# Antibody mutations at the interface with ferrous iron transport protein A

The target is ferrous iron transport protein A from Bacillota, possibly one domain of it: MHHADTVTPENCHTHSAGGPRVPLSFVRAGKEATVQSVSGKDETKRFLGSLGLVEGAHVCVISEMNGDVIVKVKGTRVAISKSMARRVMTV

The starting design is an antibody Fv: VH: EVQLVESGGGLVQPGGSLRLSCAASGFTVRDYEMHWVRQAPGKGLEWVASINLLIRSTSYADSVKGRFTISADTSKNTAYLQMNSLRAEDTAVYYCAREKEPDFDDDFDDGEGMAYWGQGTLVTVSS VL: DIQMTQSPSSLSASVGDRVTITCRASQSIGNKLAWYQQKPGKAPKLLIYSASRLQSGVPSRFSGSRSGTDFTLTISSLQPEDFATYYCQQSLSDPLTFGQGTKVEIK

Backbone model:
């Protein structure tokens, strides 16, 4: 059993074009994704946008636990709950 | 199973105060937007207030702004509506409601309906 | 603020009738519209979200559609349990707003 996995969540890999559409809450640690859309009423979309989560943004998932994620967006790490991450569709 | 149970309604004089409670089970109030919606006798539905702890947002209908305060206590999994300076036109059944969760494969920018409702609690403001 | 204008305010219909209720938004809201059913003494029940999507457990005789800012709830064949008041509600932005309601009564 290999516990010395040096593939840390901080080392994101370039996302291949044409990947499946999944909510951000389902993106595994170590993967990069591109925001396709954000759901919710205007207030929720404004909040997620203020974190950098807008259409076309590149997002690197640093860690995840039960759908809660820590992501890197525009060089900043932010924690996003499962409930909010589910509102961000990625490719 | 999601359940919402309102309490705290009653008879109060104009200018008085009441606090309504919405005890939630089957989900965590921190994770979902919560609403208060009221209905005056024989009238339609009126949105009163919303709280979303994840985005640190509260919002109010103009008719209650400055008089009502929505809040939540995550340790008790309960949302509240503090109603001050009550008026006769605040007489209504007050419902607590929770937003619908997004569909897993939903790829359009749709809004959230209010999928879960409590039974309501009656507030009567009368001399 | 987004105003929702619902019509008619009431209608009378028989079991088996096709019933159509309309709701107009005062500005573009996309598909951010919900429909609710309410029976006397009961809380509202979500029927339709996103203008046309059927909530789980709601019979398929209910449907919703959008044309621009005009929204329609249709009951294809009215059943005895469908006599109720129906509300639309825009879900785009605060303040969230409801239509005035449409009471569907037994003819």
């Amino acid at each position: 059993m290999h516990h010395a996995d040096t593939v840390t969540p901080e080392n994101c890999h370039t996302h291949s074009a044409g990947g499946p559409r999944v909510p951000l809450s389902f993106v595994r640690a170590g993967k990069e994704a591109t925001v396709q859309s954000v759901s919710g009423k205007d207030e929720t979309k404004r909040f997620l946008g203020s974190l950098g989560l807008v259409e076309g943004a590149h997002v690197c998932v640093i860690s995840e636990m039960n759908g809660d994620v820590i992501v890197k967006v525009k060089g900043t790490r932010v924690a996003i709950s499962k409930s909010m991450a589910r509102r961000v569709m990625t490719v | 199973e999601v359940q919402l149970v309102e309490s705290g309604g009653g008879l109060v004089q104009p200018g008085g105060s009441l606090r309504l409670s919405c005890a939630a089970s089957g989900f965590t109030v921190r994770d979902y937007e919560m609403h208060w919606v009221r209905q005056a006798p024989g009238k339609g539905l009126e949105w009163v207030a919303s709280i979303n702890l994840l985005i640190r947002s509260t919002s109010y209908a103009d008719s209650v702004k400055g008089r009502f305060t929505i809040s939540a206590d995550t340790s008790k999994n309960t949302a509240y509506l503090q109603m001050n300076s009550l008026r006769a036109e605040d007489t209504a059944v007050y419902y607590c409601a929770r937003e619908k969760e997004p569909d897993f494969d939903d790829d359009f920018d749709d809004g959230e309906g209010m999928a879960y409702w409590g039974q309501g609690t009656l507030v009567t403001v009368s001399s | 603020d987004i105003q929702m204008t619902q019509s008619p305010s009431s209608l009378s219909a028989s079991v088996g009738d096709r019933v159509t209720i309309t709701c107009r938004a005062s500005q573009s809201i996309g598909n951010k519209l919900a429909w609710y059913q309410q029976k006397p003494g009961k809380a509202p029940k979500l029927l339709i979200y996103s203008a046309s999507r059927l909530q789980s457990g709601v019979p398929s005789r209910f449907s919703g559609s959008r044309s621009g800012t005009d929204f329609t709830l249709t009951i294809s064949s009215l059943q005895p349990e469908d006599f109720a008041t129906y509300y639309c509600q825009q879900s785009l932005s605060d303040p969230l707003t409801f239509g005035q309601g449409t009471k569907v009564e037994i003819k």

The site includes a stretch from S37 to F47, a mostly helical stretch from S81 to M89, and loop residues R21 and P23. It is rich in lysine and arginine, with an acidic pair at D42 and E43. Heavy- and light-chain residues carry the prefixes H: and L:, target residues have none, and numbering is sequential along each chain.

All structures and outcomes are computed, and none has been confirmed by experiment. Each mutant is built on and compared with the working design, the best so far.

## CDR-L3 and the charged contacts

The first mutant is L:L92H+L:S93T. Both original residues pack against D42, and L:L92 shares a backbone hydrogen bond with it. The pair gives a large predicted loss. The model cannot place the antibody reliably, so the structural cause is unknown.

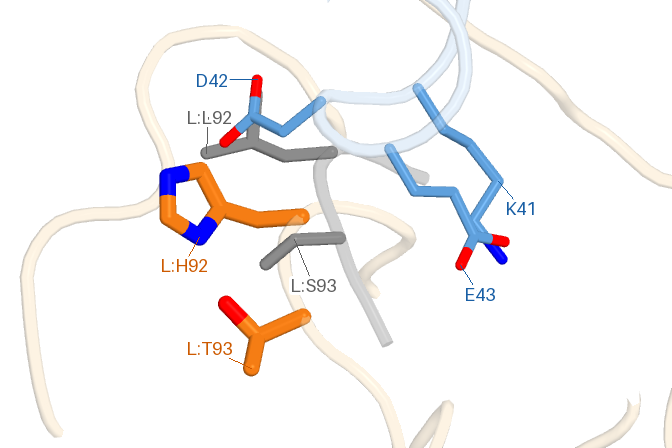
L:L92H+L:S93T near K41, D42 and E43, with old side chains gray, new ones orange and target residues blue. Dashes in these pictures mark polar contacts in a single prediction; only those that persist from model to model count as bonds in the text.

H:E112D+L:D94Y alters two acids. H:E112 forms a salt bridge with R87, while L:D94 forms one with K41 and lies against the like-charged E43, hydrogen bonding to it through the backbone. This mutant underperforms heavily in silico. Its binding mode is uncertain, although the shorter aspartate might struggle to reach R87.

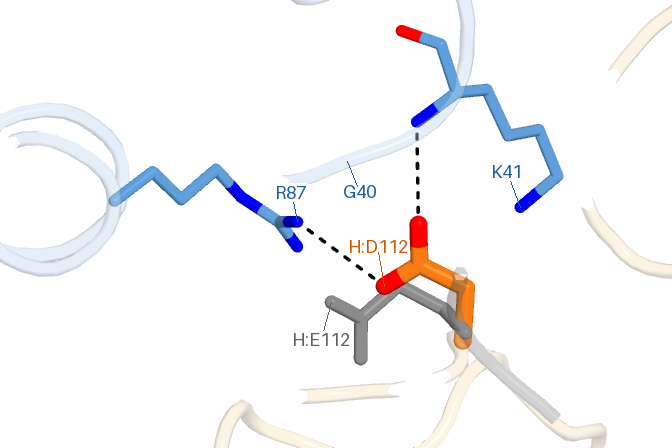
H:E112D with G40, K41 and R87.

L:K32H+L:D94Y pairs the same tyrosine with a change at L:K32, which hydrogen bonds to the G40 backbone near the like-charged K45. The prediction is essentially unchanged. The histidine only grazes the target, the tyrosine rests against K41 and E43, and H:F108 gains contact with R87. Tyrosine is tolerated here, which casts suspicion on H:E112D in the previous mutant.

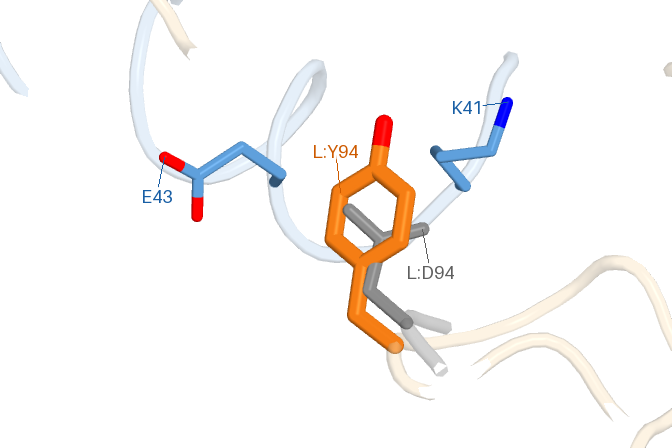
L:D94Y beside K41 and E43.

L:D94T changes the partner of K41 and E43 on its own. A predicted loss follows, without a dependable model of the complex. Since the uncharged tyrosine can be accommodated, threonine's branching close to the backbone may matter more than the missing charge.

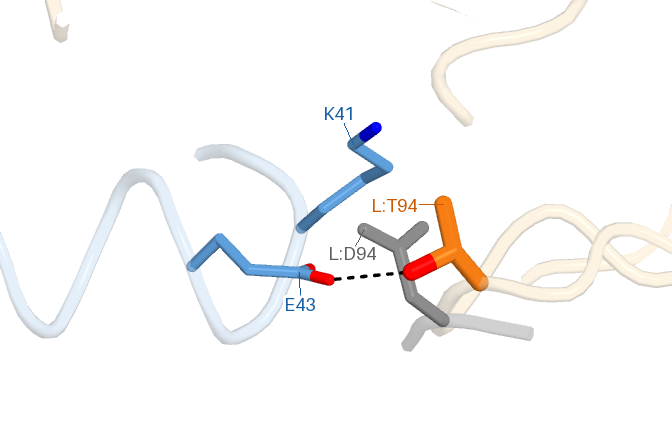
L:D94T beside K41 and E43.

## CDR-H3 and CDR-H2

H:E101W+H:D109E changes residues that form salt bridges with R86 and K45, respectively. It underperforms in silico. The tryptophan lies against S39, R86 and R87, but the new glutamate finds no stable partner. H:P102 also loses contact with R87, and H:F104 with P23, suggesting that the new packing does not make up for a disturbed loop and two missing bridges.

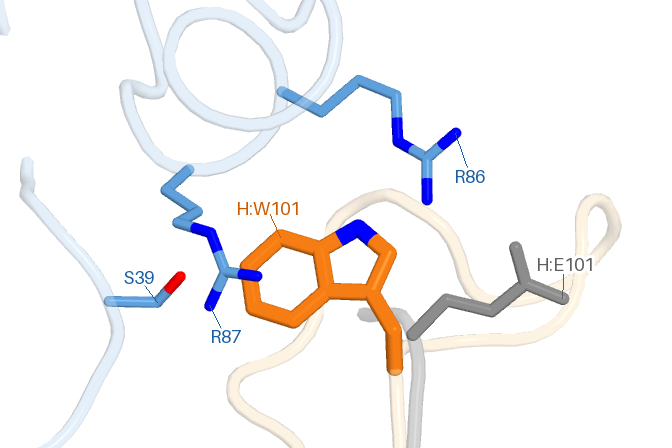
H:E101W with S39, R86 and R87.

In H:F104Y+H:D105S, the original phenylalanine touches P23 and the aspartate has no lasting contact. The result is a predicted gain. The tyrosine meets both P23 and R86, the serine makes a backbone hydrogen bond to R21, and H:F108 settles against R87 and V88. The loop appears to fit more closely, though neither mutation can be credited alone. This mutant becomes the working design.

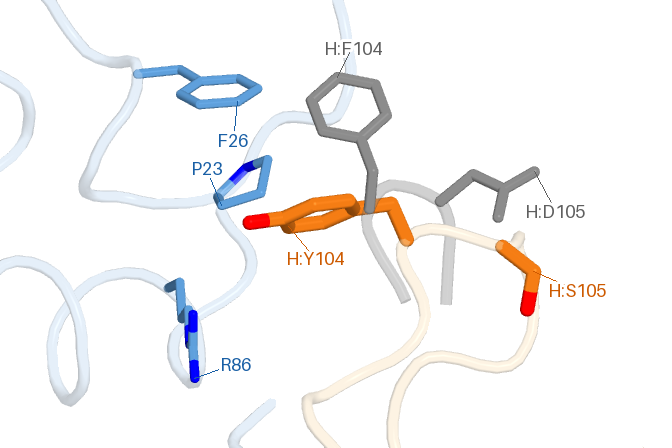
H:F104Y+H:D105S with P23, F26 and R86.

H:I55D+H:D106T replaces an isoleucine that packs against E43 and F47 and an aspartate that now pairs with R21. The predicted loss is large. The new aspartate sits against F47 and M84, while the threonine takes over from H:S105 in making a backbone hydrogen bond to R21. New contacts from H:L54 to S81 and from H:Y104 to the R86 backbone do not compensate. Placing a charge against nonpolar side chains is a plausible cost.

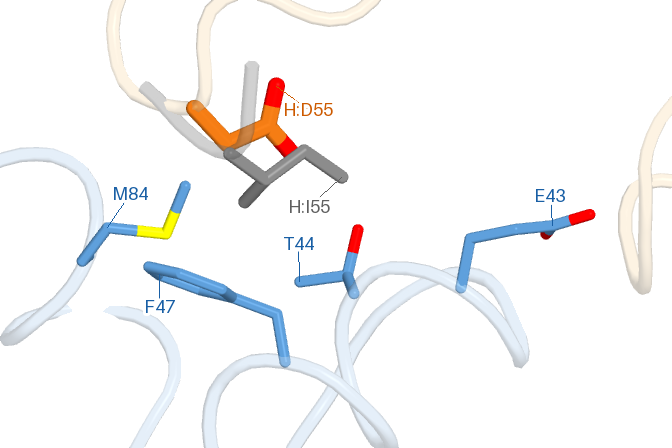
H:I55D with E43, T44, F47 and M84.

## The K41–E43 segment and heavy-chain contacts

L:L92F+L:S93D returns to the two residues lying against D42. This pair falls far behind the working design in silico, and its position on the target is unresolved. An added acid beside D42 could be repelled, but the aromatic ring could also be responsible.

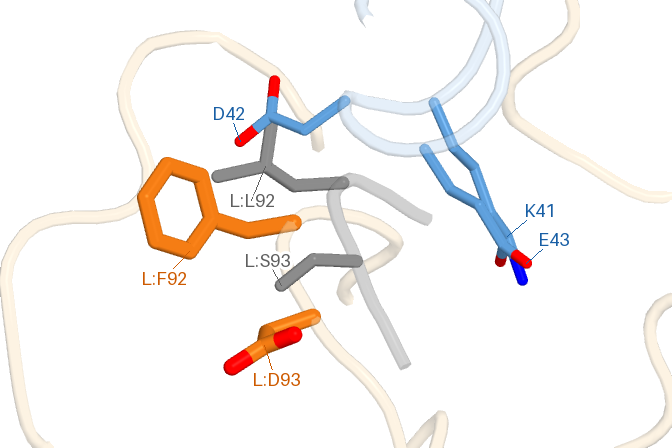
L:L92F+L:S93D near K41, D42 and E43.

H:Y32Q+L:D94E removes a tyrosine that packs against and hydrogen bonds to R86, and lengthens the acid facing K41. A predicted loss results. The glutamate keeps all the aspartate's contacts, whereas the glutamine holds none steadily. The H:D31–S83, H:E99–R87 and H:P102–R86 contacts also disappear, so the missing tyrosine is the likelier cause.

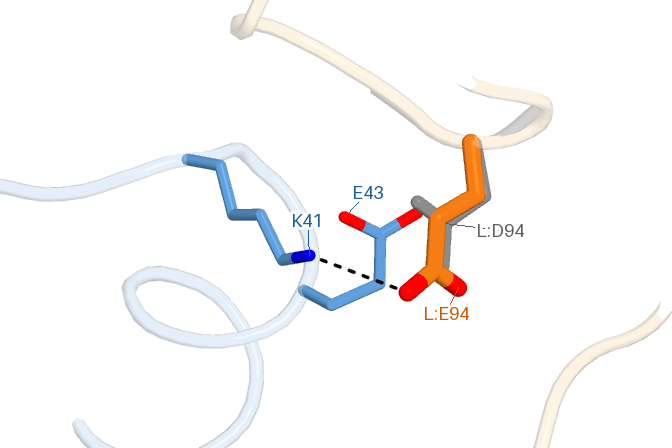
L:D94E beside K41 and E43.

H:I55V+L:S93I shortens the side chain on E43 and F47 and enlarges the serine on D42. It underperforms by a wide margin in silico. No reliable complex emerges to distinguish weaker packing at F47 from crowding at D42.

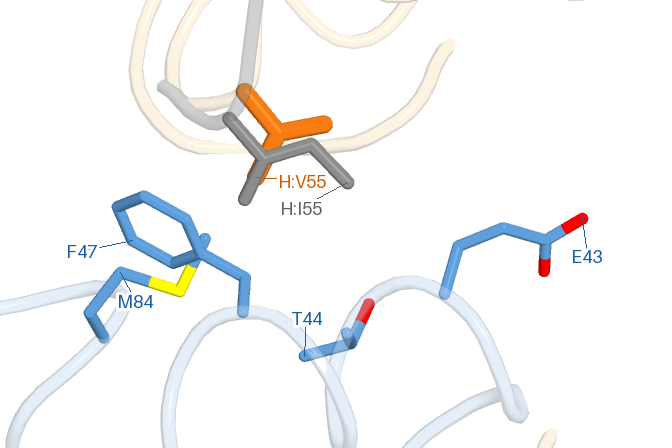
H:I55V with E43, T44, F47 and M84.

H:S105D+L:D94P reverts the serine that contacts R21 and puts proline at the position that engages K41 and E43. The outcome is a large predicted loss, with no trustworthy placement. Proline lacks a backbone NH and restricts loop shape, which might disrupt the hydrogen bond to E43, but the reversion may also contribute.

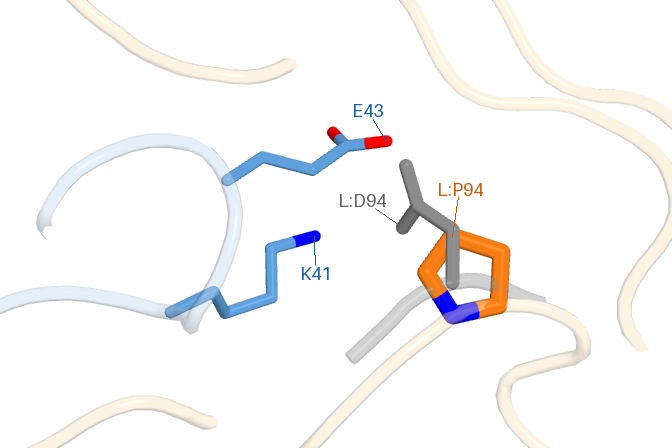
L:D94P beside K41 and E43.

## The R21 loop and the S81–R87 face

H:D106G removes the side chain that forms a salt bridge with R21. It outperforms the working design in silico and is carried forward. The glycine makes a backbone hydrogen bond to R21, replacing that of H:S105. Threonine made a similar contact earlier, but alongside H:I55D. Glycine's flexibility may let the loop seat better, although the contacts alone do not explain the gain.

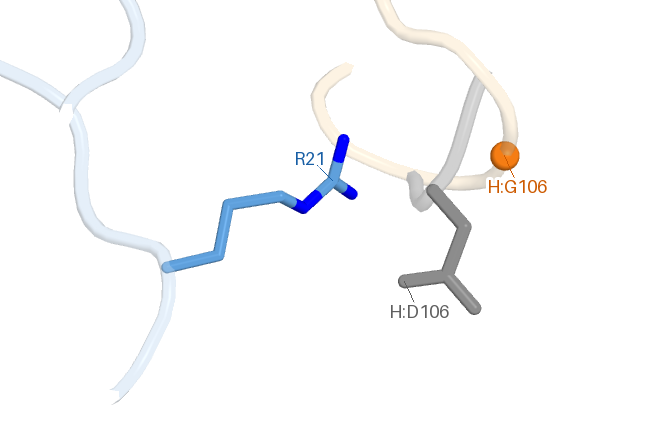
H:D106G beside R21.

H:D31S+H:P102R changes an aspartate that now only brushes S83 and R86, and a proline that packs against R86 and R87. A large predicted loss follows. The model finds no convincing arrangement, but an arginine facing two target arginines would be expected to repel them, and the loop also loses proline's rigidity.

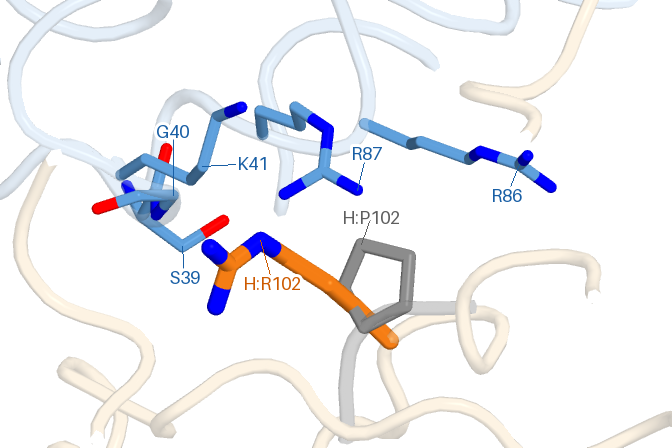
H:P102R laid onto the earlier design's pose, with S39, G40, K41, R86 and R87.

H:L54D+L:L92K replaces two leucines, one against M84 and the other against D42. The pair yields a predicted gain and becomes the working design. The aspartate hydrogen bonds to S81 and S83, and the lysine adds a salt bridge to D42 while keeping the packing and backbone bond. H:D31 gains a salt bridge with K82 and a backbone hydrogen bond to R86, and H:I55 trades E43 for M84. Both new side chains appear to suit their polar neighbors, but their contributions cannot be separated.

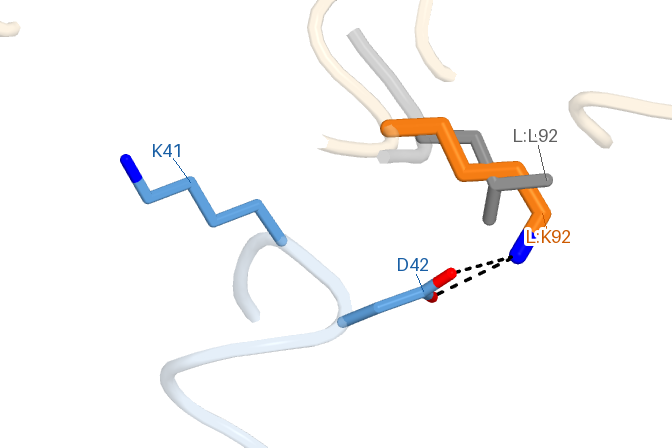
L:L92K beside K41 and D42.

## CDR-H2 and the K41 contact

H:S57T+L:D94N alters a serine with no regular target contact and neutralizes the acid that pairs with K41. The mutant performs about as well as the working design in silico. The threonine likewise has no steady partner, while the asparagine hydrogen bonds to K41 and retains the backbone bond and packing with E43.

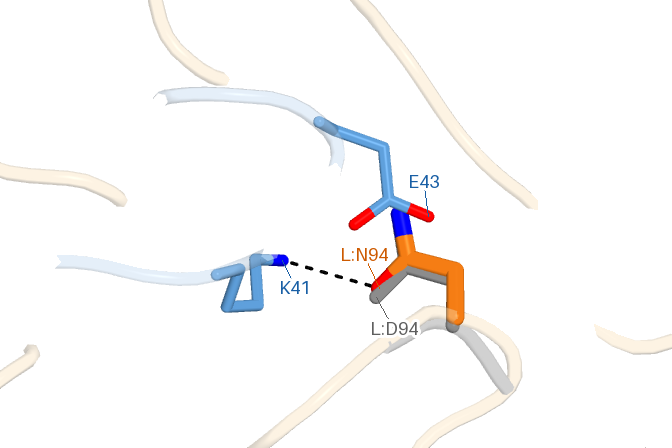
L:D94N, from the double mutant, beside K41 and E43.

L:D94N alone changes that same K41 partner. Again there is no clear predicted change, and the mutation is not kept. The asparagine makes the same contacts as before, suggesting that relief of repulsion from E43 offsets the lost salt bridge.

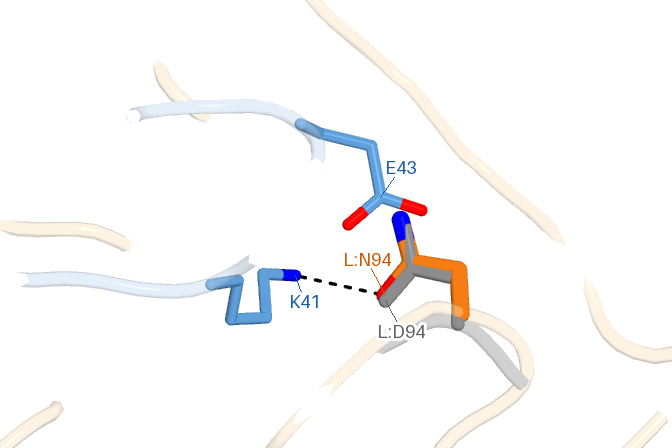
L:D94N, as a single mutation, beside K41 and E43.

## The resulting interface

The best design carries H:L54D+H:F104Y+H:D105S+H:D106G+L:L92K. It far outperforms the starting design in silico, and its interface is predicted with confidence.

Its sequence is: VH: EVQLVESGGGLVQPGGSLRLSCAASGFTVRDYEMHWVRQAPGKGLEWVASINLDIRSTSYADSVKGRFTISADTSKNTAYLQMNSLRAEDTAVYYCAREKEPDYSGDFDDGEGMAYWGQGTLVTVSS VL: DIQMTQSPSSLSASVGDRVTITCRASQSIGNKLAWYQQKPGKAPKLLIYSASRLQSGVPSRFSGSRSGTDFTLTISSLQPEDFATYYCQQSKSDPLTFGQGTKVEIK

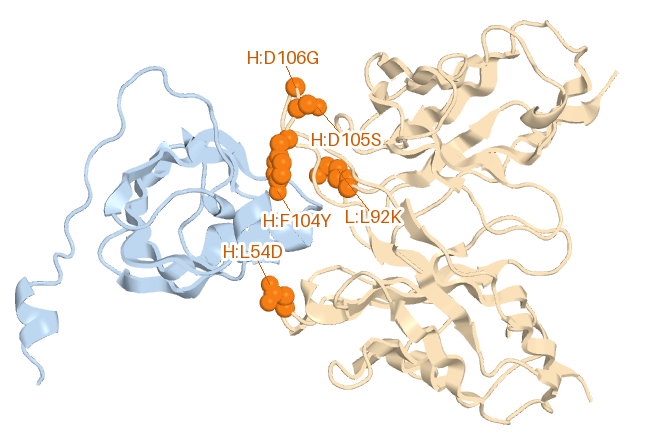
The whole final complex, with the target pale blue, the binder pale orange and side chains that differ from the start as orange spheres.

The predictions favor a mixture of aromatic packing and acids around R86 and R87. H:Y32 and H:Y104 both pack against and hydrogen bond to R86, H:P102 rests on both arginines, and H:E99 and H:E112 pair with R87. H:F108 covers S37–S39 and R87–M89. Nearby, H:Y104 touches P23 and M89, and R21 is held through backbone hydrogen bonds, with glycine preferred over aspartate at H:106.

Elsewhere, the favored design places nonpolar H:I55 against F47 and M84, hydrogen bond acceptor H:D54 beside S81 and S83, and H:D31 opposite K82. At K41–E43, it offers H:E33 to K41, and L:K92 and the small L:S93 to D42. L:94 accepts aspartate or asparagine with the backbone bond to E43 intact.

The predictions argue most directly against threonine at L:94. Evidence from paired mutations also cautions against proline there, aromatic rings at L:92, larger side chains at L:93, a charged or shorter residue at H:55, arginine at H:102, tryptophan at H:101, shortening H:E112 and removing the H:Y32 ring.